Researcher: The target is methylated-DNA--protein-cysteine methyltransferase from leotiomyceta, possibly a single domain of it: MHDPQRVYTHLLCIPAGAVTSYAILARQLSSSPRAVGGALRKNPYAPKVPCHRVIAANGFVGGFMGDWQKAPSGINQSKKLDLLKAEGVDFTPEGKLIEKEHVWFKGPWKR

The starting antibody Fv, with its heavy chain (HC) and light chain (LC) each numbered sequentially, is: VH: QVQLKQSDAELVKPGASVKISCKASGYNLADYYMHWVKQKPEQGLDWIGYILSKFGITKYNEKFKDKVTLTADKSSSTASMHLNSLTSEDSAVYFCKRFNPRRGYWGQGTTLTVSS VL: DILMTQSHKFMSTSVGDRVSITCKASQDISHFLAWYQQKPGRSPKVLIYSASSRATGVPDRFTGSGSGTDFTLTISNVQSEDLTDYFCQQYFSEPLTFGVGTKLELK

Co-folded model of the target and the binder:
Amino acid sequence: MHDPQRVYTHLLCIPAGAVTSYAILARQLSSSPRAVGGALRKNPYAPKVPCHRVIAANGFVGGFMGDWQKAPSGINQSKKLDLLKAEGVDFTPEGKLIEKEHVWFKGPWKR
Amino acid sequence: QVQLKQSDAELVKPGASVKISCKASGYNLADYYMHWVKQKPEQGLDWIGYILSKFGITKYNEKFKDKVTLTADKSSSTASMHLNSLTSEDSAVYFCKRFNPRRGYWGQGTTLTVSS
Amino acid sequence: DILMTQSHKFMSTSVGDRVSITCKASQDISHFLAWYQQKPGRSPKVLIYSASSRATGVPDRFTGSGSGTDFTLTISNVQSEDLTDYFCQQYFSEPLTFGVGTKLELK
Repeated sequence: MHDPQRVYTHLLCIPAGAVTSYAILARQLSSSPRAVGGALRKNPYAPKVPCHRVIAANGFVGGFMGDWQKAPSGINQSKKLDLLKAEGVDFTPEGKLIEKEHVWFKGPWKR
Repeated sequence: QVQLKQSDAELVKPGASVKISCKASGYNLADYYMHWVKQKPEQGLDWIGYILSKFGITKYNEKFKDKVTLTADKSSSTASMHLNSLTSEDSAVYFCKRFNPRRGYWGQGTTLTVSS
Repeated sequence: DILMTQSHKFMSTSVGDRVSITCKASQDISHFLAWYQQKPGRSPKVLIYSASSRATGVPDRFTGSGSGTDFTLTISNVQSEDLTDYFCQQYFSEPLTFGVGTKLELK
């Protein structure tokens, strides 16, 4: 339970209806977006530990470098989009976040 | 248009079980979280839990986990809440609600009265 | 569990007045707060989400403000149909929790 535990405890701070970015989360953890993406892909607790709520900083649901067919989370992109839809977070057909007030979660990152 | 129609009021005896249903129309029930809320007079609202049936996800408020079971049936477009071992403390109005932080769709409420 | 406190269970007002209903969270919930109106015998209706955003069809006399722990619902130019119950709810973390409500009454 201790390996990537810090990433997973931070994910638990992100409420339904909001998203954060790999860059924001990596900065909070003093890590890199690539390392964060790796931990999210390996998340055995998805979706209870909500890796699907992490998207690209430019608002695309797809992974780094425009890979819209793969989510860099512990769940595939179709499931990621469906979970976010269920939480009231919507994307265009092109996979771009439809921005609503306060949809970007930037903290608080503690209980 | 989205609509949630709940089952009729229930009058039941202590110790019995009851199922309160919530029929969804205007959308696919399986695609969205369905929340359940308990309201007692003068005591406000308690969140019971939710179900997202597309992924087999349920979550219960710890206060209700031994009391409540949530189910959903896509073919009938109906979410259900089963309450067991009823006591007078379970007498309340129960609401189903489709989750959306910006807009809530609520059922009309089902009054449960537990009386001997 | 995050405790949501509405300090006044009842508030008296008159038609045409401006009234403010408060809600305090026991911890920082950022802007993840909704306000509901509930008329007797009816289901709740969302007025405000994200602390300050009006839901579709809600008159602009309803204004939400605050973030963090302290939140306010302000009703300007109170109408007779506004004399009912108001609840805050946090949706920052589970279990989701509600204030006990504030009933607006005619003075």

Modeller: All structures and effects on binding here are computed predictions, not laboratory measurements.

Researcher: LC Asp28 rests against target Pro108. Which direction does binding move with LC Asp28Trp?

Modeller: Downward, in the prediction. The variant has no reliable pose, so its contacts are unknown. Tryptophan may be too bulky beside that proline.

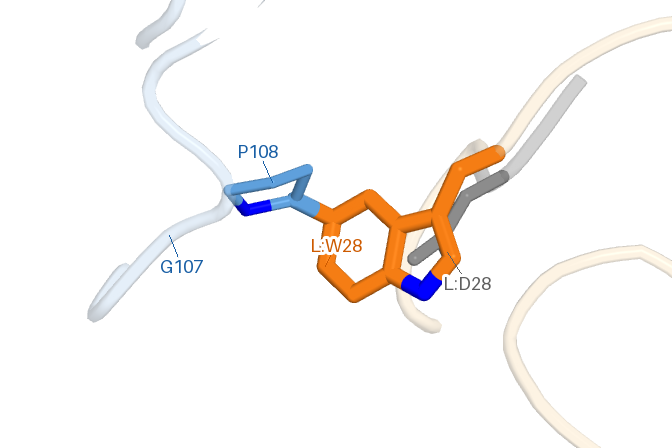
LC Asp28Trp, with the old side chain gray, the new one orange, and target Gly107 and Pro108 blue. Here and below, any dashes link polar atoms that lie close in one sampled model; the text follows the consensus of the predictions, so the two can differ.

Researcher: HC Phe55 lies against target Lys79, Asp82 and Leu83, and LC Phe32 against target Pro15, Ala18 and Phe105. Is HC Phe55Glu + LC Phe32Tyr expected to enhance or reduce affinity?

Modeller: It is expected to reduce it, and the complex is uncertain. Glutamate might repel target Asp82, or the tyrosine hydroxyl might suit its nonpolar surroundings poorly, but their effects cannot be separated.

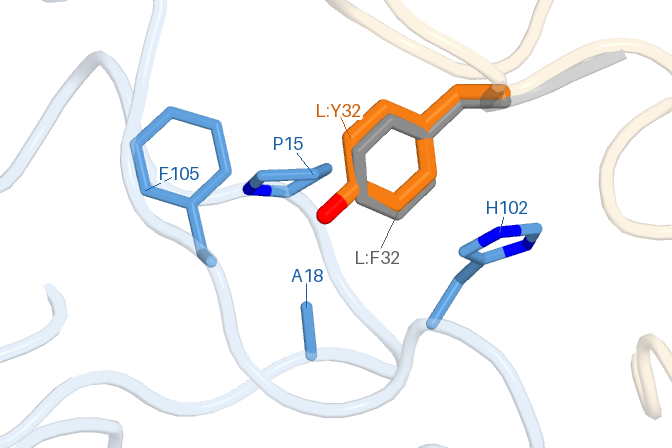
LC Phe32Tyr, overlaid on the earlier pose, with target Pro15, Ala18, His102 and Phe105.

Researcher: HC Leu52 touches target Ala86, along the helix that HC Phe55 meets. Is the interaction likely to be reinforced by HC Leu52His + HC Phe55Leu?

Modeller: No, likely undermined. No dependable arrangement emerges. Added polarity at 52, the loss of the ring at 55, or both could loosen packing on the helix.

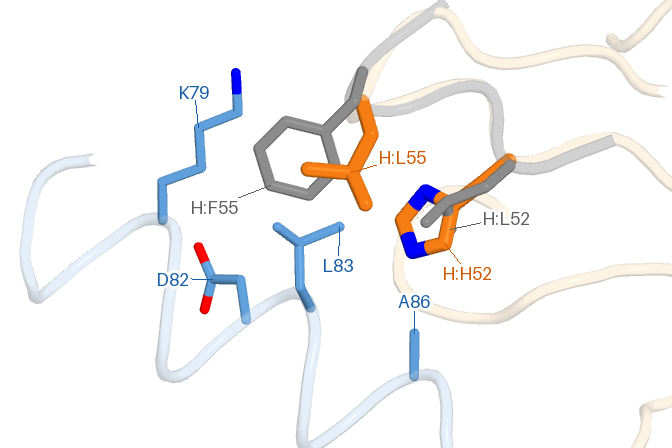
HC Leu52His + HC Phe55Leu, overlaid on the earlier pose, with target Lys79, Asp82, Leu83 and Ala86.

Researcher: LC Phe92 sits against target Phe105 and Pro108. Should I worry about binding with LC Phe92Asp?

Modeller: Yes, binding is predicted to worsen. The new contacts are unclear, but a short, charged side chain probably makes a poor partner for those nonpolar rings.

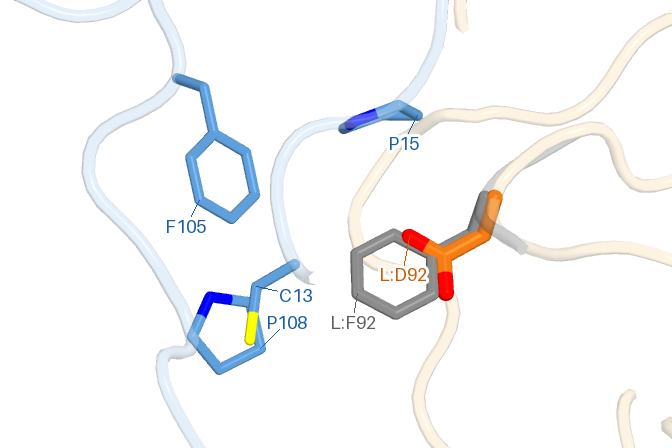
LC Phe92Asp with target Cys13, Pro15, Phe105 and Pro108.

Researcher: LC Phe32 covers target Pro15, Ala18 and Phe105. True or false: compared with the best design so far, LC Phe32Ile changes binding very little.

Modeller: False; predicted binding deteriorates. The antibody cannot be placed with confidence. Isoleucine is also hydrophobic, which suggests that the ring's size or flat shape matters.

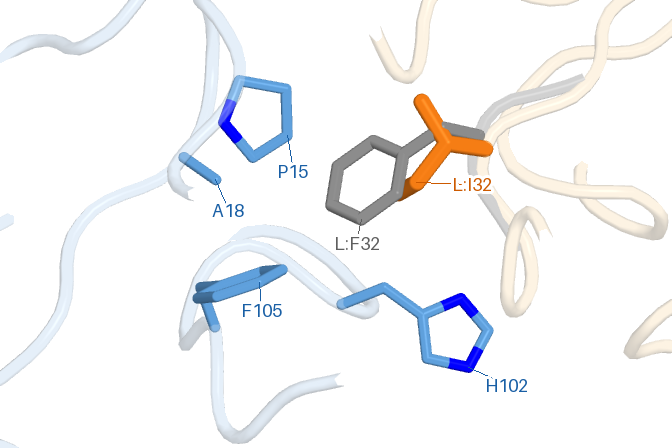
LC Phe32Ile, overlaid on the earlier pose, with target Pro15, Ala18, His102 and Phe105.

Researcher: LC Ser30 only grazes target Gly107 and Pro108. Is LC Ser30Val a favourable change for binding?

Modeller: No, it is predicted to be unfavourable, with no trustworthy pose. So slight an original contact does not explain the loss.

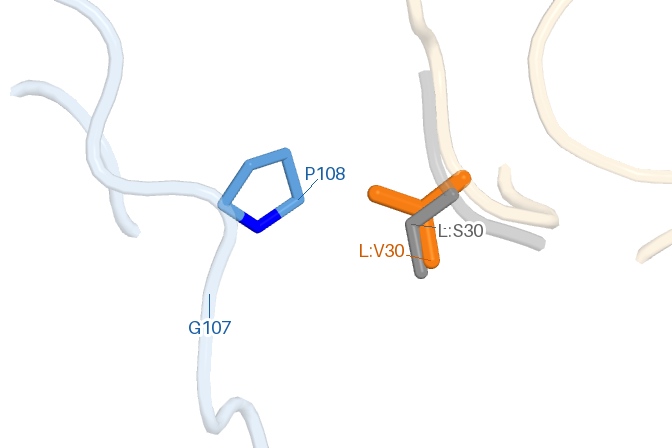
LC Ser30Val with target Gly107 and Pro108.

Researcher: HC Tyr33 leans on target Ala86 and Glu87, while HC Ile57 just brushes target Pro47 and Leu83. Which way does binding move with HC Tyr33Val + HC Ile57Trp?

Modeller: Downward, as modelled, and the placement is uncertain. Valine may fall short of target Glu87, or tryptophan may crowd its neighbours; neither can be singled out.

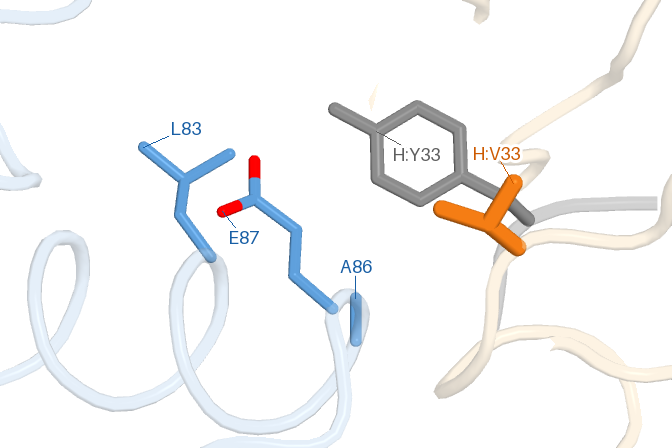
HC Tyr33Val with target Leu83, Ala86 and Glu87.

Researcher: HC Phe55Asp replaces the ring lying on target Lys79, Asp82 and Leu83. Is it expected to be affinity-enhancing or affinity-reducing?

Modeller: Expected to be reducing, so the starting design remains the best so far. Without a reliable pose, I can only infer that aspartate gives up nonpolar packing and brings a like charge near target Asp82.

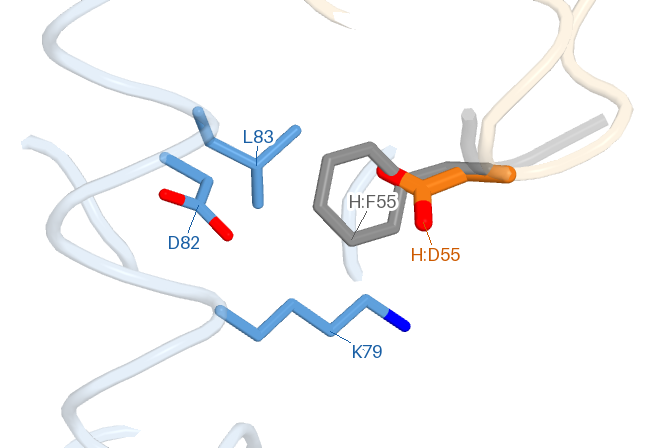
HC Phe55Asp, overlaid on the earlier pose, with target Lys79, Asp82 and Leu83.

Researcher: HC Ile57 makes only glancing contact with target Pro47 and Leu83. Is HC Ile57Leu likely to reinforce the interaction?

Modeller: Yes, likely reinforced, and the edit is carried forward. Leucine settles against target Pro47 and Lys48. It branches farther from the backbone than isoleucine, which may let the same nonpolar bulk fit this loop better.

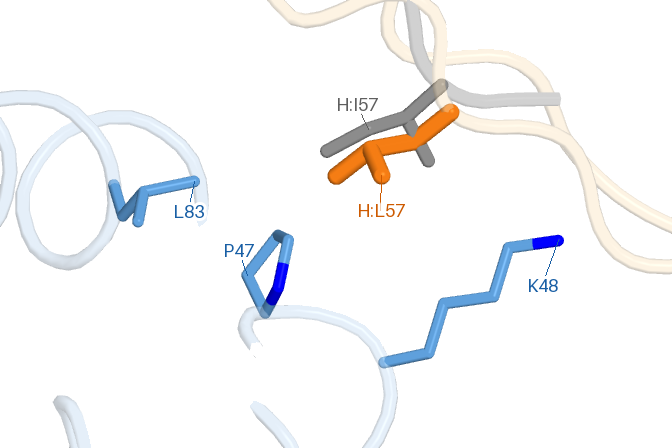
HC Ile57Leu with target Pro47, Lys48 and Leu83.

Researcher: HC Leu52 contacts target Ala86. Should I worry about binding with HC Leu52Ala?

Modeller: Yes, it is predicted to worsen relative to the best design so far. The pose is unresolved, but alanine probably leaves a gap where leucine reaches the helix.

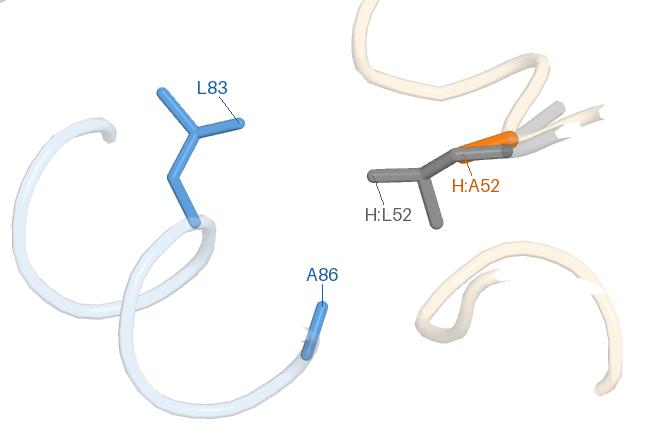
HC Leu52Ala with target Leu83 and Ala86.

Researcher: In the best design so far, HC Tyr33 touches target Ala86 and Glu87 and hydrogen-bonds to the latter. True or false: HC Tyr33His changes binding very little.

Modeller: False; predicted binding deteriorates sharply. No convincing complex emerges. Histidine can form hydrogen bonds too, but may be too short to reach that glutamate.

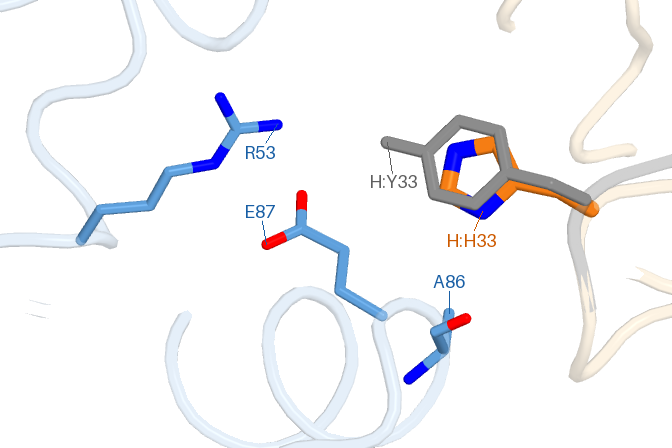
HC Tyr33His with target Arg53, Ala86 and Glu87.

Researcher: LC Phe92 meets target Phe105 and Pro108. Is LC Phe92Tyr favourable for binding?

Modeller: Yes, it is predicted to be favourable, and it joins HC Ile57Leu in the best design so far. Tyrosine keeps both contacts and adds a hydrogen bond to the backbone of target Pro108. It probably fits because it preserves the nonpolar packing; whether the new bond causes the gain is uncertain.

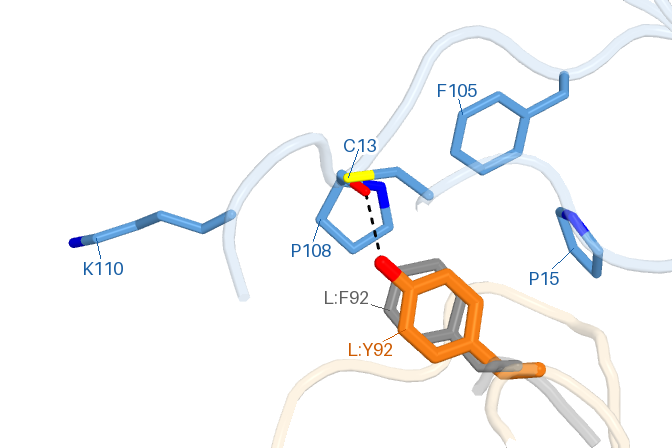
LC Phe92Tyr with target Pro15, Phe105, Pro108 and Lys110.

Researcher: HC Tyr33 rests on target Ala86 and Glu87, and LC His31 on target His102. Which direction does binding move with HC Tyr33Arg + LC His31Lys?

Modeller: Upward, in the prediction, and both edits are kept. HC Arg33 lies against target Glu87 and forms a salt bridge with it, while its backbone hydrogen-bonds to that of target Ala86. LC Lys31 hydrogen-bonds to the backbone of target Glu101.

Elsewhere, HC Arg102 trades contact with target Lys100 for a salt bridge to target Glu99. LC Tyr49 replaces LC Ser50 in packing against target His102, and LC Ser53 loses its hydrogen bond to target Glu101. The Glu87 salt bridge may outweigh HC Arg33's closeness to the like charge of target Arg53, but neither edit can take the credit alone.

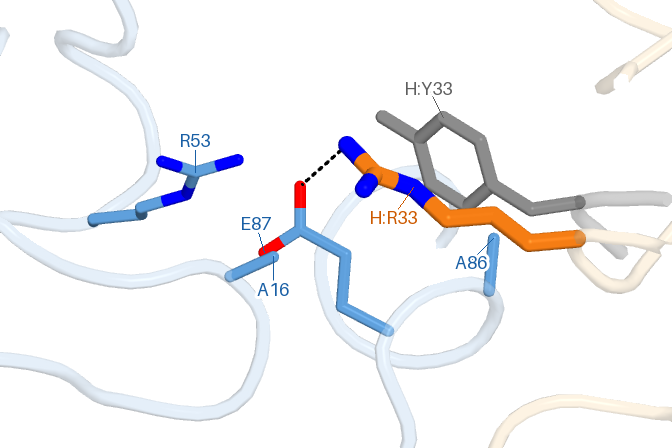
HC Tyr33Arg with target Ala16, Arg53, Ala86 and Glu87.

Researcher: HC Tyr32 lies against target Lys85, and LC Phe32 against target Pro15, Ala18 and Phe105. Is HC Tyr32Met + LC Phe32Val expected to enhance or reduce affinity?

Modeller: It is expected to reduce it greatly, leaving no dependable pose. Removing both rings probably costs packing. That agrees with LC Phe32Ile, though each edit's share is unknown.

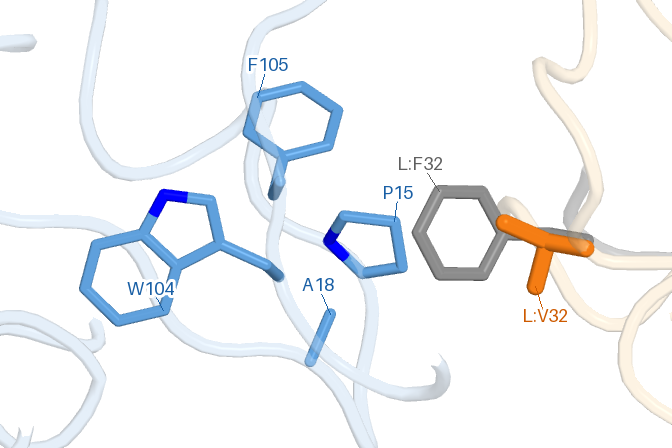
LC Phe32Val, overlaid on the earlier pose, with target Pro15, Ala18, Trp104 and Phe105.

Researcher: LC Tyr92 now touches target Pro15, Phe105 and Pro108, and hydrogen-bonds to the Pro108 backbone. Is LC Tyr92Ile likely to reinforce the interaction?

Modeller: No, it is likely left about as is, so tyrosine stays. Isoleucine touches the same residues without the hydrogen bond. This suggests that nonpolar packing matters more here than the ring or hydroxyl, and the contacts do not fully explain tyrosine's earlier gain.

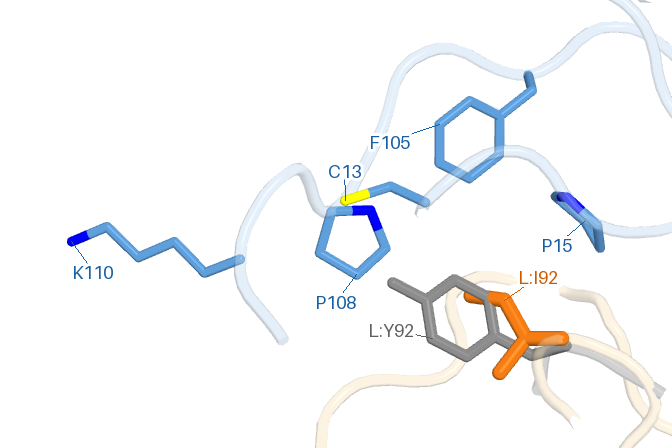
LC Tyr92Ile with target Pro15, Phe105, Pro108 and Lys110.

Researcher: Which design is best overall?

Modeller: The one carrying HC Tyr33Arg + HC Ile57Leu + LC His31Lys + LC Phe92Tyr. It has a confidently modelled interface and is predicted to bind far better than the start: VH: QVQLKQSDAELVKPGASVKISCKASGYNLADYRMHWVKQKPEQGLDWIGYILSKFGLTKYNEKFKDKVTLTADKSSSTASMHLNSLTSEDSAVYFCKRFNPRRGYWGQGTTLTVSS VL: DILMTQSHKFMSTSVGDRVSITCKASQDISKFLAWYQQKPGRSPKVLIYSASSRATGVPDRFTGSGSGTDFTLTISNVQSEDLTDYFCQQYYSEPLTFGVGTKLELK

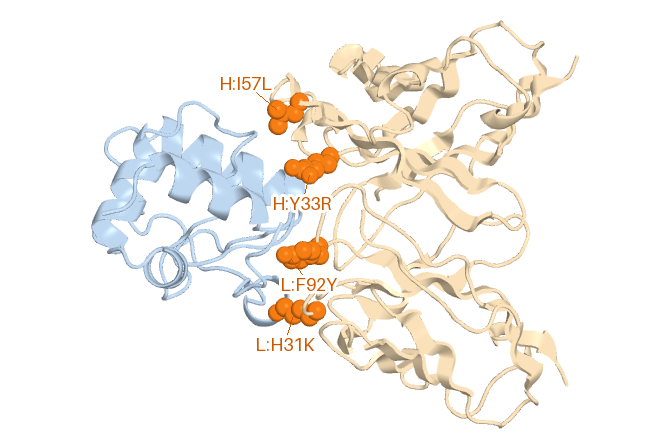
The final complex, with the target pale blue, the binder pale orange and the changed side chains as orange spheres.

Researcher: What does this target want from a binder?

Modeller: Along the target helix from Lys79 to Glu87, the predictions favour substantial nonpolar side chains, HC Leu52 and HC Phe55, and a long side chain at HC 33 that can bond to Glu87. Arginine fares best there, though only seen together with LC Lys31. At HC 57 they favour leucine, against target Pro47.

The modelled interface also rests on HC Tyr32 against target Lys85 and HC Phe99 against target Ala16 and Glu87. Salt bridges join HC Asp31, Lys54 and Arg102 to target Lys85, Asp82 and Glu99, respectively. No variant isolates these contributions.

On the target's nonpolar patch of Pro15, Ala18, Phe105 and Pro108, the predictions favour phenylalanine at LC 32 and tyrosine or isoleucine at LC 92. They argue against aspartate at HC 55 or LC 92, smaller side chains at HC 33, HC 52 or LC 32, tryptophan at LC 28 and valine at LC 30.